Mutations in a nanobody designed against an SCP2 domain-containing protein

The target is an SCP2 domain-containing protein, with this sequence: MSAKELLGQIVGRANGNEAVKKDLTGFNKVFQFKVSDSSPFYVAIENGSVALKDGDAPSPSATITGTDAVLSDMFSGKLDPIKAFMAGQIKVSGDVFSTQKLTGVISKLRA

The starting nanobody, numbered sequentially along its chain, is: EVQLVESGGGQVETGGSLRLSCQASGSVRTIQLIAWFRQRPGKEREFVATIFYIFDKITYGSSVKGRFTISRDNAKSTVYLQMNSLKPEDTAVYYCYAKTADSESWGQGTQVTVSS

Structure prediction before any mutation:
Amino acid sequence: MSAKELLGQIVGRANGNEAVKKDLTGFNKVFQFKVSDSSPFYVAIENGSVALKDGDAPSPSATITGTDAVLSDMFSGKLDPIKAFMAGQIKVSGDVFSTQKLTGVISKLRA
Amino acid sequence: EVQLVESGGGQVETGGSLRLSCQASGSVRTIQLIAWFRQRPGKEREFVATIFYIFDKITYGSSVKGRFTISRDNAKSTVYLQMNSLKPEDTAVYYCYAKTADSESWGQGTQVTVSS
């Protein structure tokens, strides 16, 4: 299963979870995923809703870069994100303070 | 670019406490981690503690674990190092360090002296 497909499942669960939607109220951010061996996609969070979209966002809050395999392993819980970051398997740029909330949502809602 | 200013250093007796502050300015929302390092007399700079901002995770060097606590106040763009149960071996210049995607920044350092 691709990183985009796994994240799509997580996004769907977030939109169906009232506690997550409440936690995301007032958190309006866009997270770009640059997949070095596949097409890019991004997550937009606005007014408690989460959307997964193809391609490049016009002004992402933060950008996460990695291969499809690395991102898939992170989204499925097979790979520790800190380990991947320290090994250089992912790179993060932009507003990294806001990535903490995204990381928490992913961890809570992954398969 | 990120600028870091440490404060809170000074002299304290063995067993005492000090709290260091590291105030960040500039592109603070791009910081991926903030860490404290120290340089003891005649030694190389060594790791003390880190906050990984991306992961909201904290780690400590083995020599300070249980005695030192790193924390942050995002509203003030400030990271703290609470140092308890201080020993003469903790005497050092303490440096704040920040990493972004493209750069690293160091503070000027603040002296901590622990007397017997």

All structures and binding effects described here are computed rather than measured.

The first variant carries p.Phe55Asn in CDR2, and its modelled binding moves downward relative to the starting design, which remains the parent. Binder Phe55 lies against target Pro81, Ile82 and Phe85. The variant cannot be placed reliably on the target, but a small polar amide is probably a poor match for this nonpolar patch.

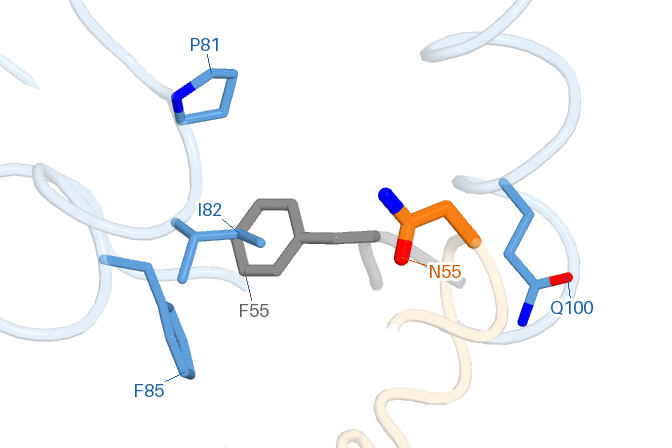
The p.Phe55Asn variant is overlaid on the parent's pose, with the old side chain gray, the new one orange, and target Pro81, Ile82, Phe85 and Gln100 blue. Throughout, dashed lines are the polar contacts of just the one model drawn; the text goes by what most predictions agree on, which may be fewer bonds.

The CDR2 variant p.Tyr53Val is predicted to perform far better than the parent and replaces it. Valine keeps tyrosine's contact with target Phe97 and its backbone hydrogen bond to target Gln100, and also meets target Val96, suggesting that a compact hydrophobe fits well here. Binder Arg29 loses a backbone hydrogen bond to target Val96 but escapes the like charge of target Lys29.

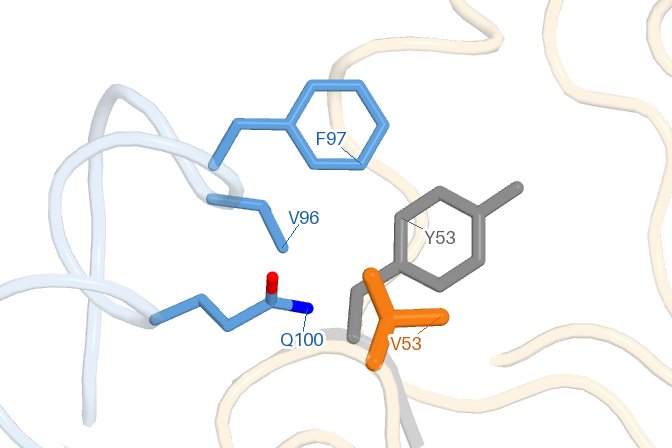
Mutation p.Tyr53Val is shown with target Val96, Phe97 and Gln100.

For p.Gln32Asn in CDR1 with p.Ile54Ser in CDR2, the computed outcome is positive for binding, and both are carried forward. Asn32 retains glutamine's contact with target Phe85 and hydrogen bond to the target Val92 backbone, adding contact with target Val96. Ser54 trades isoleucine's nonpolar packing for a hydrogen bond to target Thr99. Binder Arg29 gains backbone hydrogen bonds with target Val96 and Phe97. Neither mutation can be credited separately.

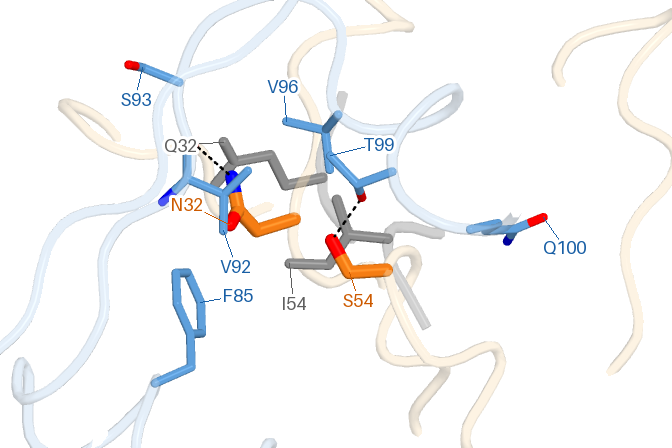
Mutations p.Gln32Asn and p.Ile54Ser are shown with target Phe85, Val92, Val96 and Thr99.

With p.Thr50Val in CDR2 and p.Lys99Asp in CDR3, predicted affinity is far lower than the parent's. Binder Thr50 only grazes target Ile82, whereas binder Lys99 rests against target Phe85 and Met86. No dependable complex emerges. A short carboxylate may substitute poorly for lysine's long aliphatic stem, although the valine could also contribute.

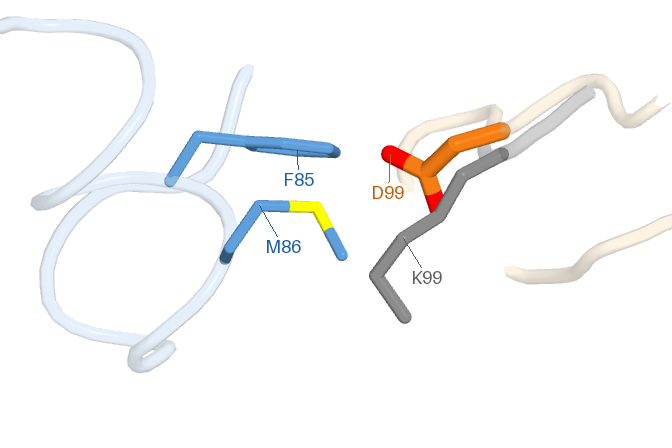
Mutation p.Lys99Asp is overlaid on the parent's pose beside target Phe85 and Met86.

The prediction for p.Thr30Val in CDR1 with p.Lys99Thr is that binding is sharply down. Binder Thr30 makes only marginal contact with target Gly94 and Val96, and the variant's position is uncertain. Shortening Lys99 is common to this variant and the previous one, which implicates it without isolating it.

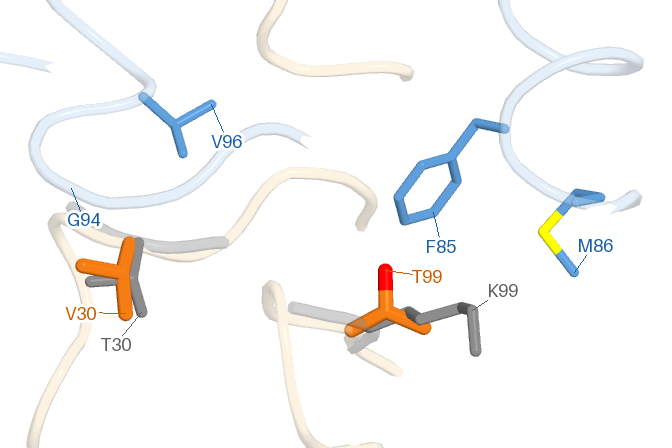
Mutations p.Thr30Val and p.Lys99Thr are overlaid on the parent's pose near target Phe85, Met86, Gly94 and Val96.

After p.Val53Glu and p.Ser54Leu, modelled binding moves downward. Glu53 adds a side-chain hydrogen bond to target Gln100 but gives up valine's packing against target Val96 and Phe97. Leu54 touches target Val92, Thr99 and Thr103 while losing serine's hydrogen bonds to those threonines. A charge beside a nonpolar surface, leucine's bulk, or both may be responsible.

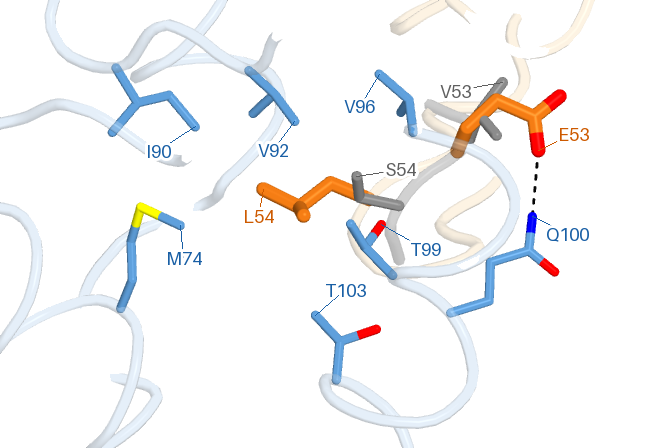
Mutations p.Val53Glu and p.Ser54Leu are shown with target Val92, Val96, Thr99, Gln100 and Thr103.

The variant combining p.Phe52Leu and p.Asp56Asn in CDR2 is predicted to perform better and becomes the parent. Leu52 covers target Pro81, Ile82 and Phe85 as phenylalanine does, and Asn56, like aspartate, merely brushes target Gln100. Binder Asn32, Thr50 and Phe55 gain contact with target Val92, Ile82 and Phe85, respectively, while some CDR1 contacts lapse. The smaller leucine may let its neighbors settle, but removing the charge could also matter.

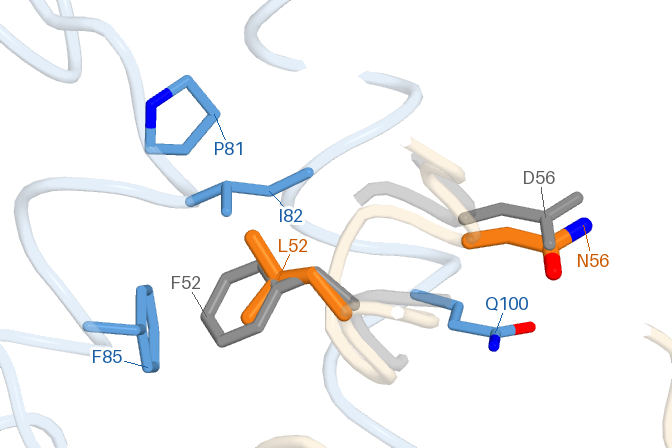
Mutations p.Phe52Leu and p.Asp56Asn are shown with target Pro81, Ile82, Phe85 and Gln100.

For p.Ile31Gln in CDR1 with p.Ser54Val, the computed outcome is about flat, and the parent is retained. Either residue at binder position 31 scarcely reaches target Val96. Val54 exchanges the hydrogen bond to target Thr99 for packing against target Phe85 and Val92, keeping the backbone bond to target Thr103. The mutations may each be neutral or may offset one another.

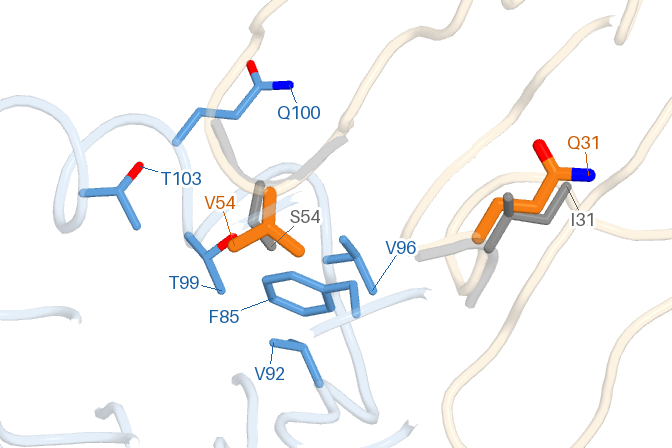
Mutations p.Ile31Gln and p.Ser54Val are shown with target Phe85, Val92, Val96, Thr99 and Thr103.

With p.Leu33Phe in CDR1, affinity is expected to be lower than the parent's. Both side chains contact target Met86, but binder Lys99 no longer lies against target Phe85 and Met86. The larger, rigid ring may crowd this part of the interface without reaching any new partner.

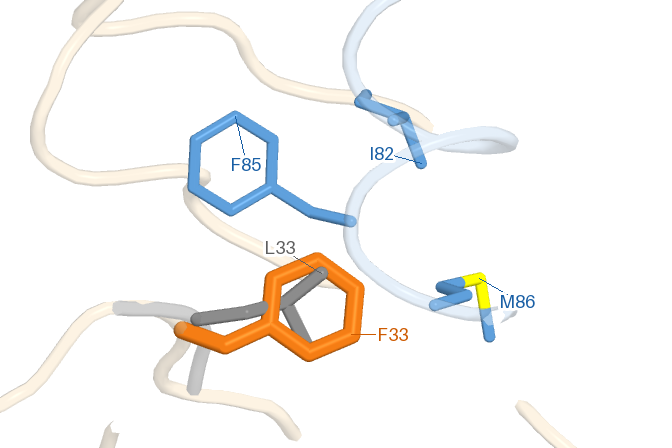
Mutation p.Leu33Phe is shown with target Ile82, Phe85 and Met86.

The call for p.Phe55Val is that predicted binding is down by a wide margin. The parent's ring spans target Met74, Pro81, Phe85 and Thr103, of which valine reaches only Pro81 and Thr103. Binder Ser54 also loses its hydrogen bond to target Thr99, and binder Lys99 its packing. Hydrophobicity alone appears insufficient at a site that suits a large, flat side chain.

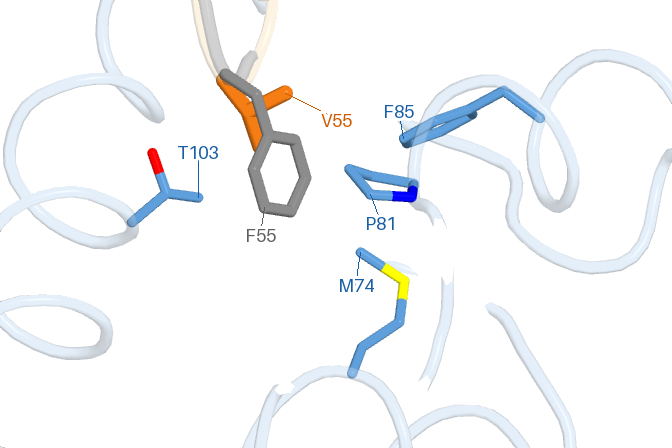
Mutation p.Phe55Val is shown with target Met74, Pro81, Phe85 and Thr103.

After p.Leu33Thr and p.Phe55Met, modelled binding moves steeply downward. The mutations replace the leucine touching target Met86 and the ring lodged among target Met74, Pro81, Phe85 and Thr103. The new contacts cannot be assigned with confidence. Flexible methionine may imitate the ring poorly, and threonine may be too short and polar for its site.

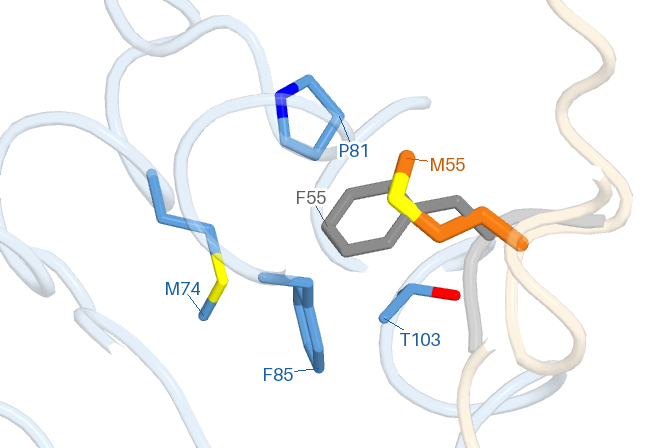
Mutation p.Phe55Met is overlaid on the parent's pose among target Met74, Pro81, Phe85 and Thr103.

The variant with p.Ile31Pro and p.Phe55Pro is predicted to perform far worse than the parent. Binder Ile31 hardly meets target Val96, whereas binder Phe55 is extensively packed. No reliable arrangement is found for the variant. Besides removing the ring, the prolines restrict the backbone and lack amide hydrogens, so either loop may be distorted.

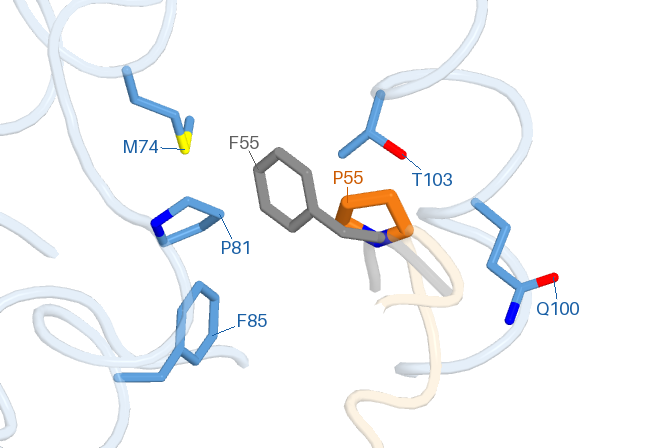
Mutation p.Phe55Pro is overlaid on the parent's pose among target Met74, Pro81, Phe85 and Thr103.

For p.Ile31Leu, the computed outcome is negative for binding. Both isomers only skim target Val96, so direct contacts do not explain the result. Nearby, binder Asn32 and Ser54 lose their hydrogen bonds to the target Val92 backbone and target Thr99, respectively, although both gain some new packing. The altered branching may act indirectly through the shape of CDR1.

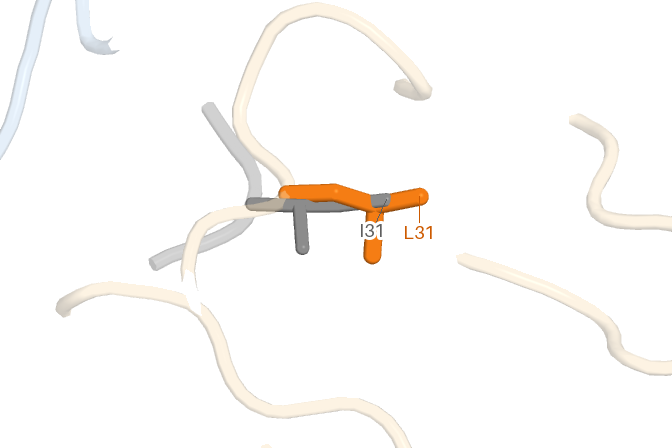
Mutation p.Ile31Leu is shown with no target residue near enough to draw.

With p.Asn32Ile and p.Ser54Leu, predicted affinity is much lower than the parent's. Ile32 contacts target Phe85 and Val96 but has no side-chain amide to bond with the target Val92 backbone. Leu54 meets target Phe85, Val92 and Val96 and loses the hydrogen bonds to target Thr99 and Thr103. Binder Arg29 again approaches target Lys29, and binder Leu33, Thr50 and Leu52 lose contacts, suggesting a shift across the interface.

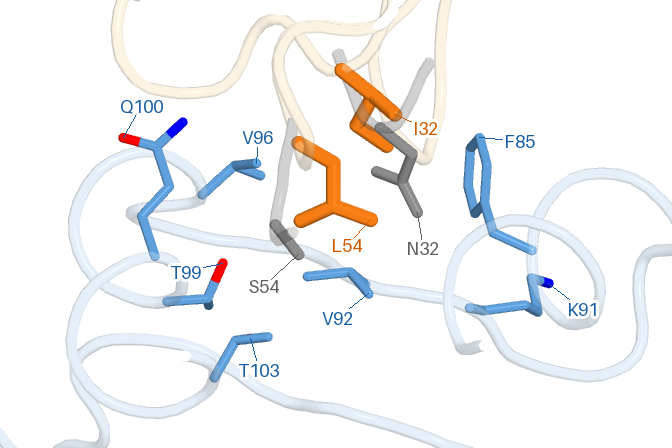
Mutations p.Asn32Ile and p.Ser54Leu are shown with target Phe85, Val92, Val96, Thr99 and Thr103.

The prediction for p.Asn32Gln with p.Ser54Leu is that binding is strongly down. Here Gln32 preserves the hydrogen bond to target Val92, and Leu54 packs broadly and keeps its backbone bond to target Thr103, so these bonds do not suffice. The same contacts of binder Leu33, Thr50 and Leu52 disappear, and the like charges again draw close. Leucine may wedge the surfaces apart, although it is never tested alone.

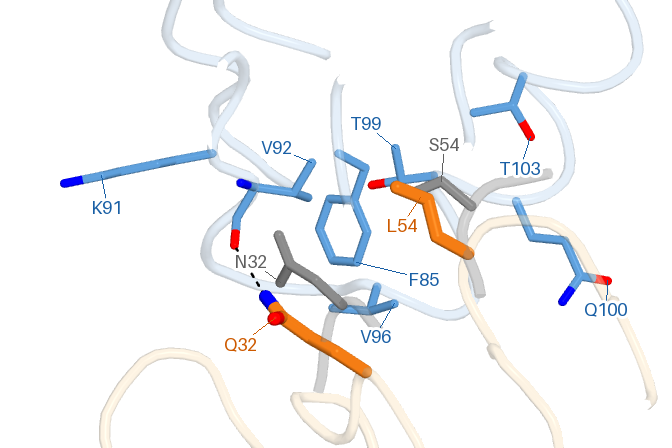
Mutations p.Asn32Gln and p.Ser54Leu are shown with target Phe85, Val92, Val96, Thr99 and Thr103.

After p.Ser54Val and the CDR3 mutation p.Ser103Gly, modelled binding moves upward, and both are kept. Val54 again replaces serine's hydrogen bond to target Thr99 with packing against target Phe85 and Val92. Binder position 103 has no persistent target contact before or after. Binder Leu33 and Thr59 gain contact with target Ile82, and binder Asn56 with target Gln100, while binder Lys99 loses its packing, which thus appears dispensable. Because Val54 is about neutral alongside p.Ile31Gln, the partner mutation seems to matter, in a way the contacts do not reveal.

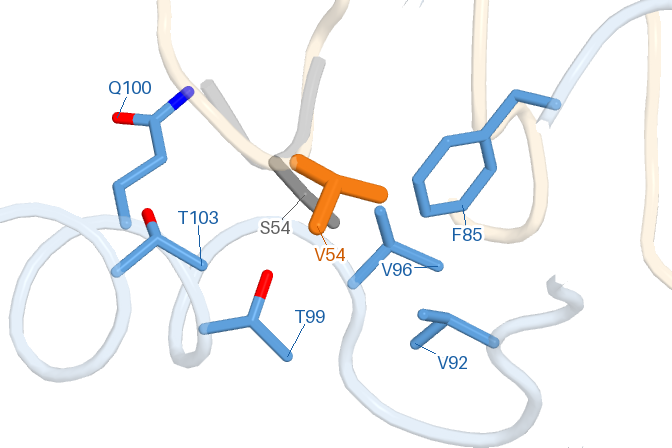
Mutation p.Ser54Val is shown with target Phe85, Val92, Thr99 and Thr103.

This variant is the best overall, with a confidently modelled interface and far better predicted binding than the starting design. It carries p.Gln32Asn, p.Phe52Leu, p.Tyr53Val, p.Ile54Val, p.Asp56Asn and p.Ser103Gly: EVQLVESGGGQVETGGSLRLSCQASGSVRTINLIAWFRQRPGKEREFVATILVVFNKITYGSSVKGRFTISRDNAKSTVYLQMNSLKPEDTAVYYCYAKTADGESWGQGTQVTVSS

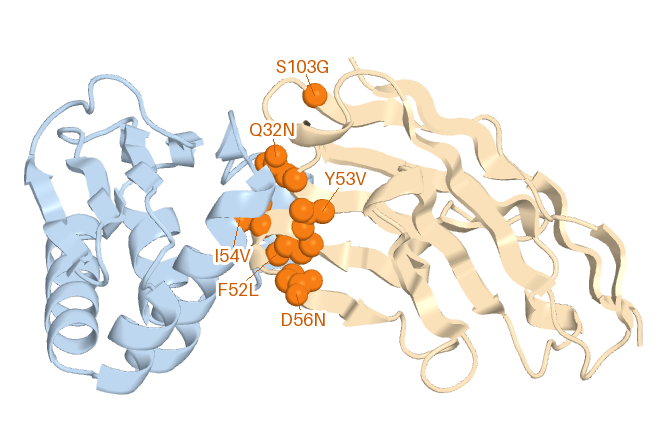
The final complex shows the target in pale blue, the binder in pale orange, and side chains differing from the start as orange spheres.

The predictions favor a binder whose CDR2 covers the target's nonpolar surface with side chains of matching size. The clearest preferences are for phenylalanine at binder position 55, against target Met74, Pro81, Phe85 and Thr103, and compact valine at 53, against target Val96 and Phe97. Combined mutations support leucine at binder position 52, valine or serine at 54, and asparagine at 32, whose amide bonds to the target Val92 backbone. Around target Met86, the best design keeps binder Leu33, framework Phe37 and Phe47, and Lys99, which hydrogen-bonds to that methionine's backbone. Binder Arg29 adds a salt bridge to target Asp95.

The predictions disfavor removing the ring at binder position 55, introducing one at 33, or placing leucine at 31. Less certainly, because these mutations occur only in pairs, they argue against leucine at 54, glutamate at 53 and short side chains at 99.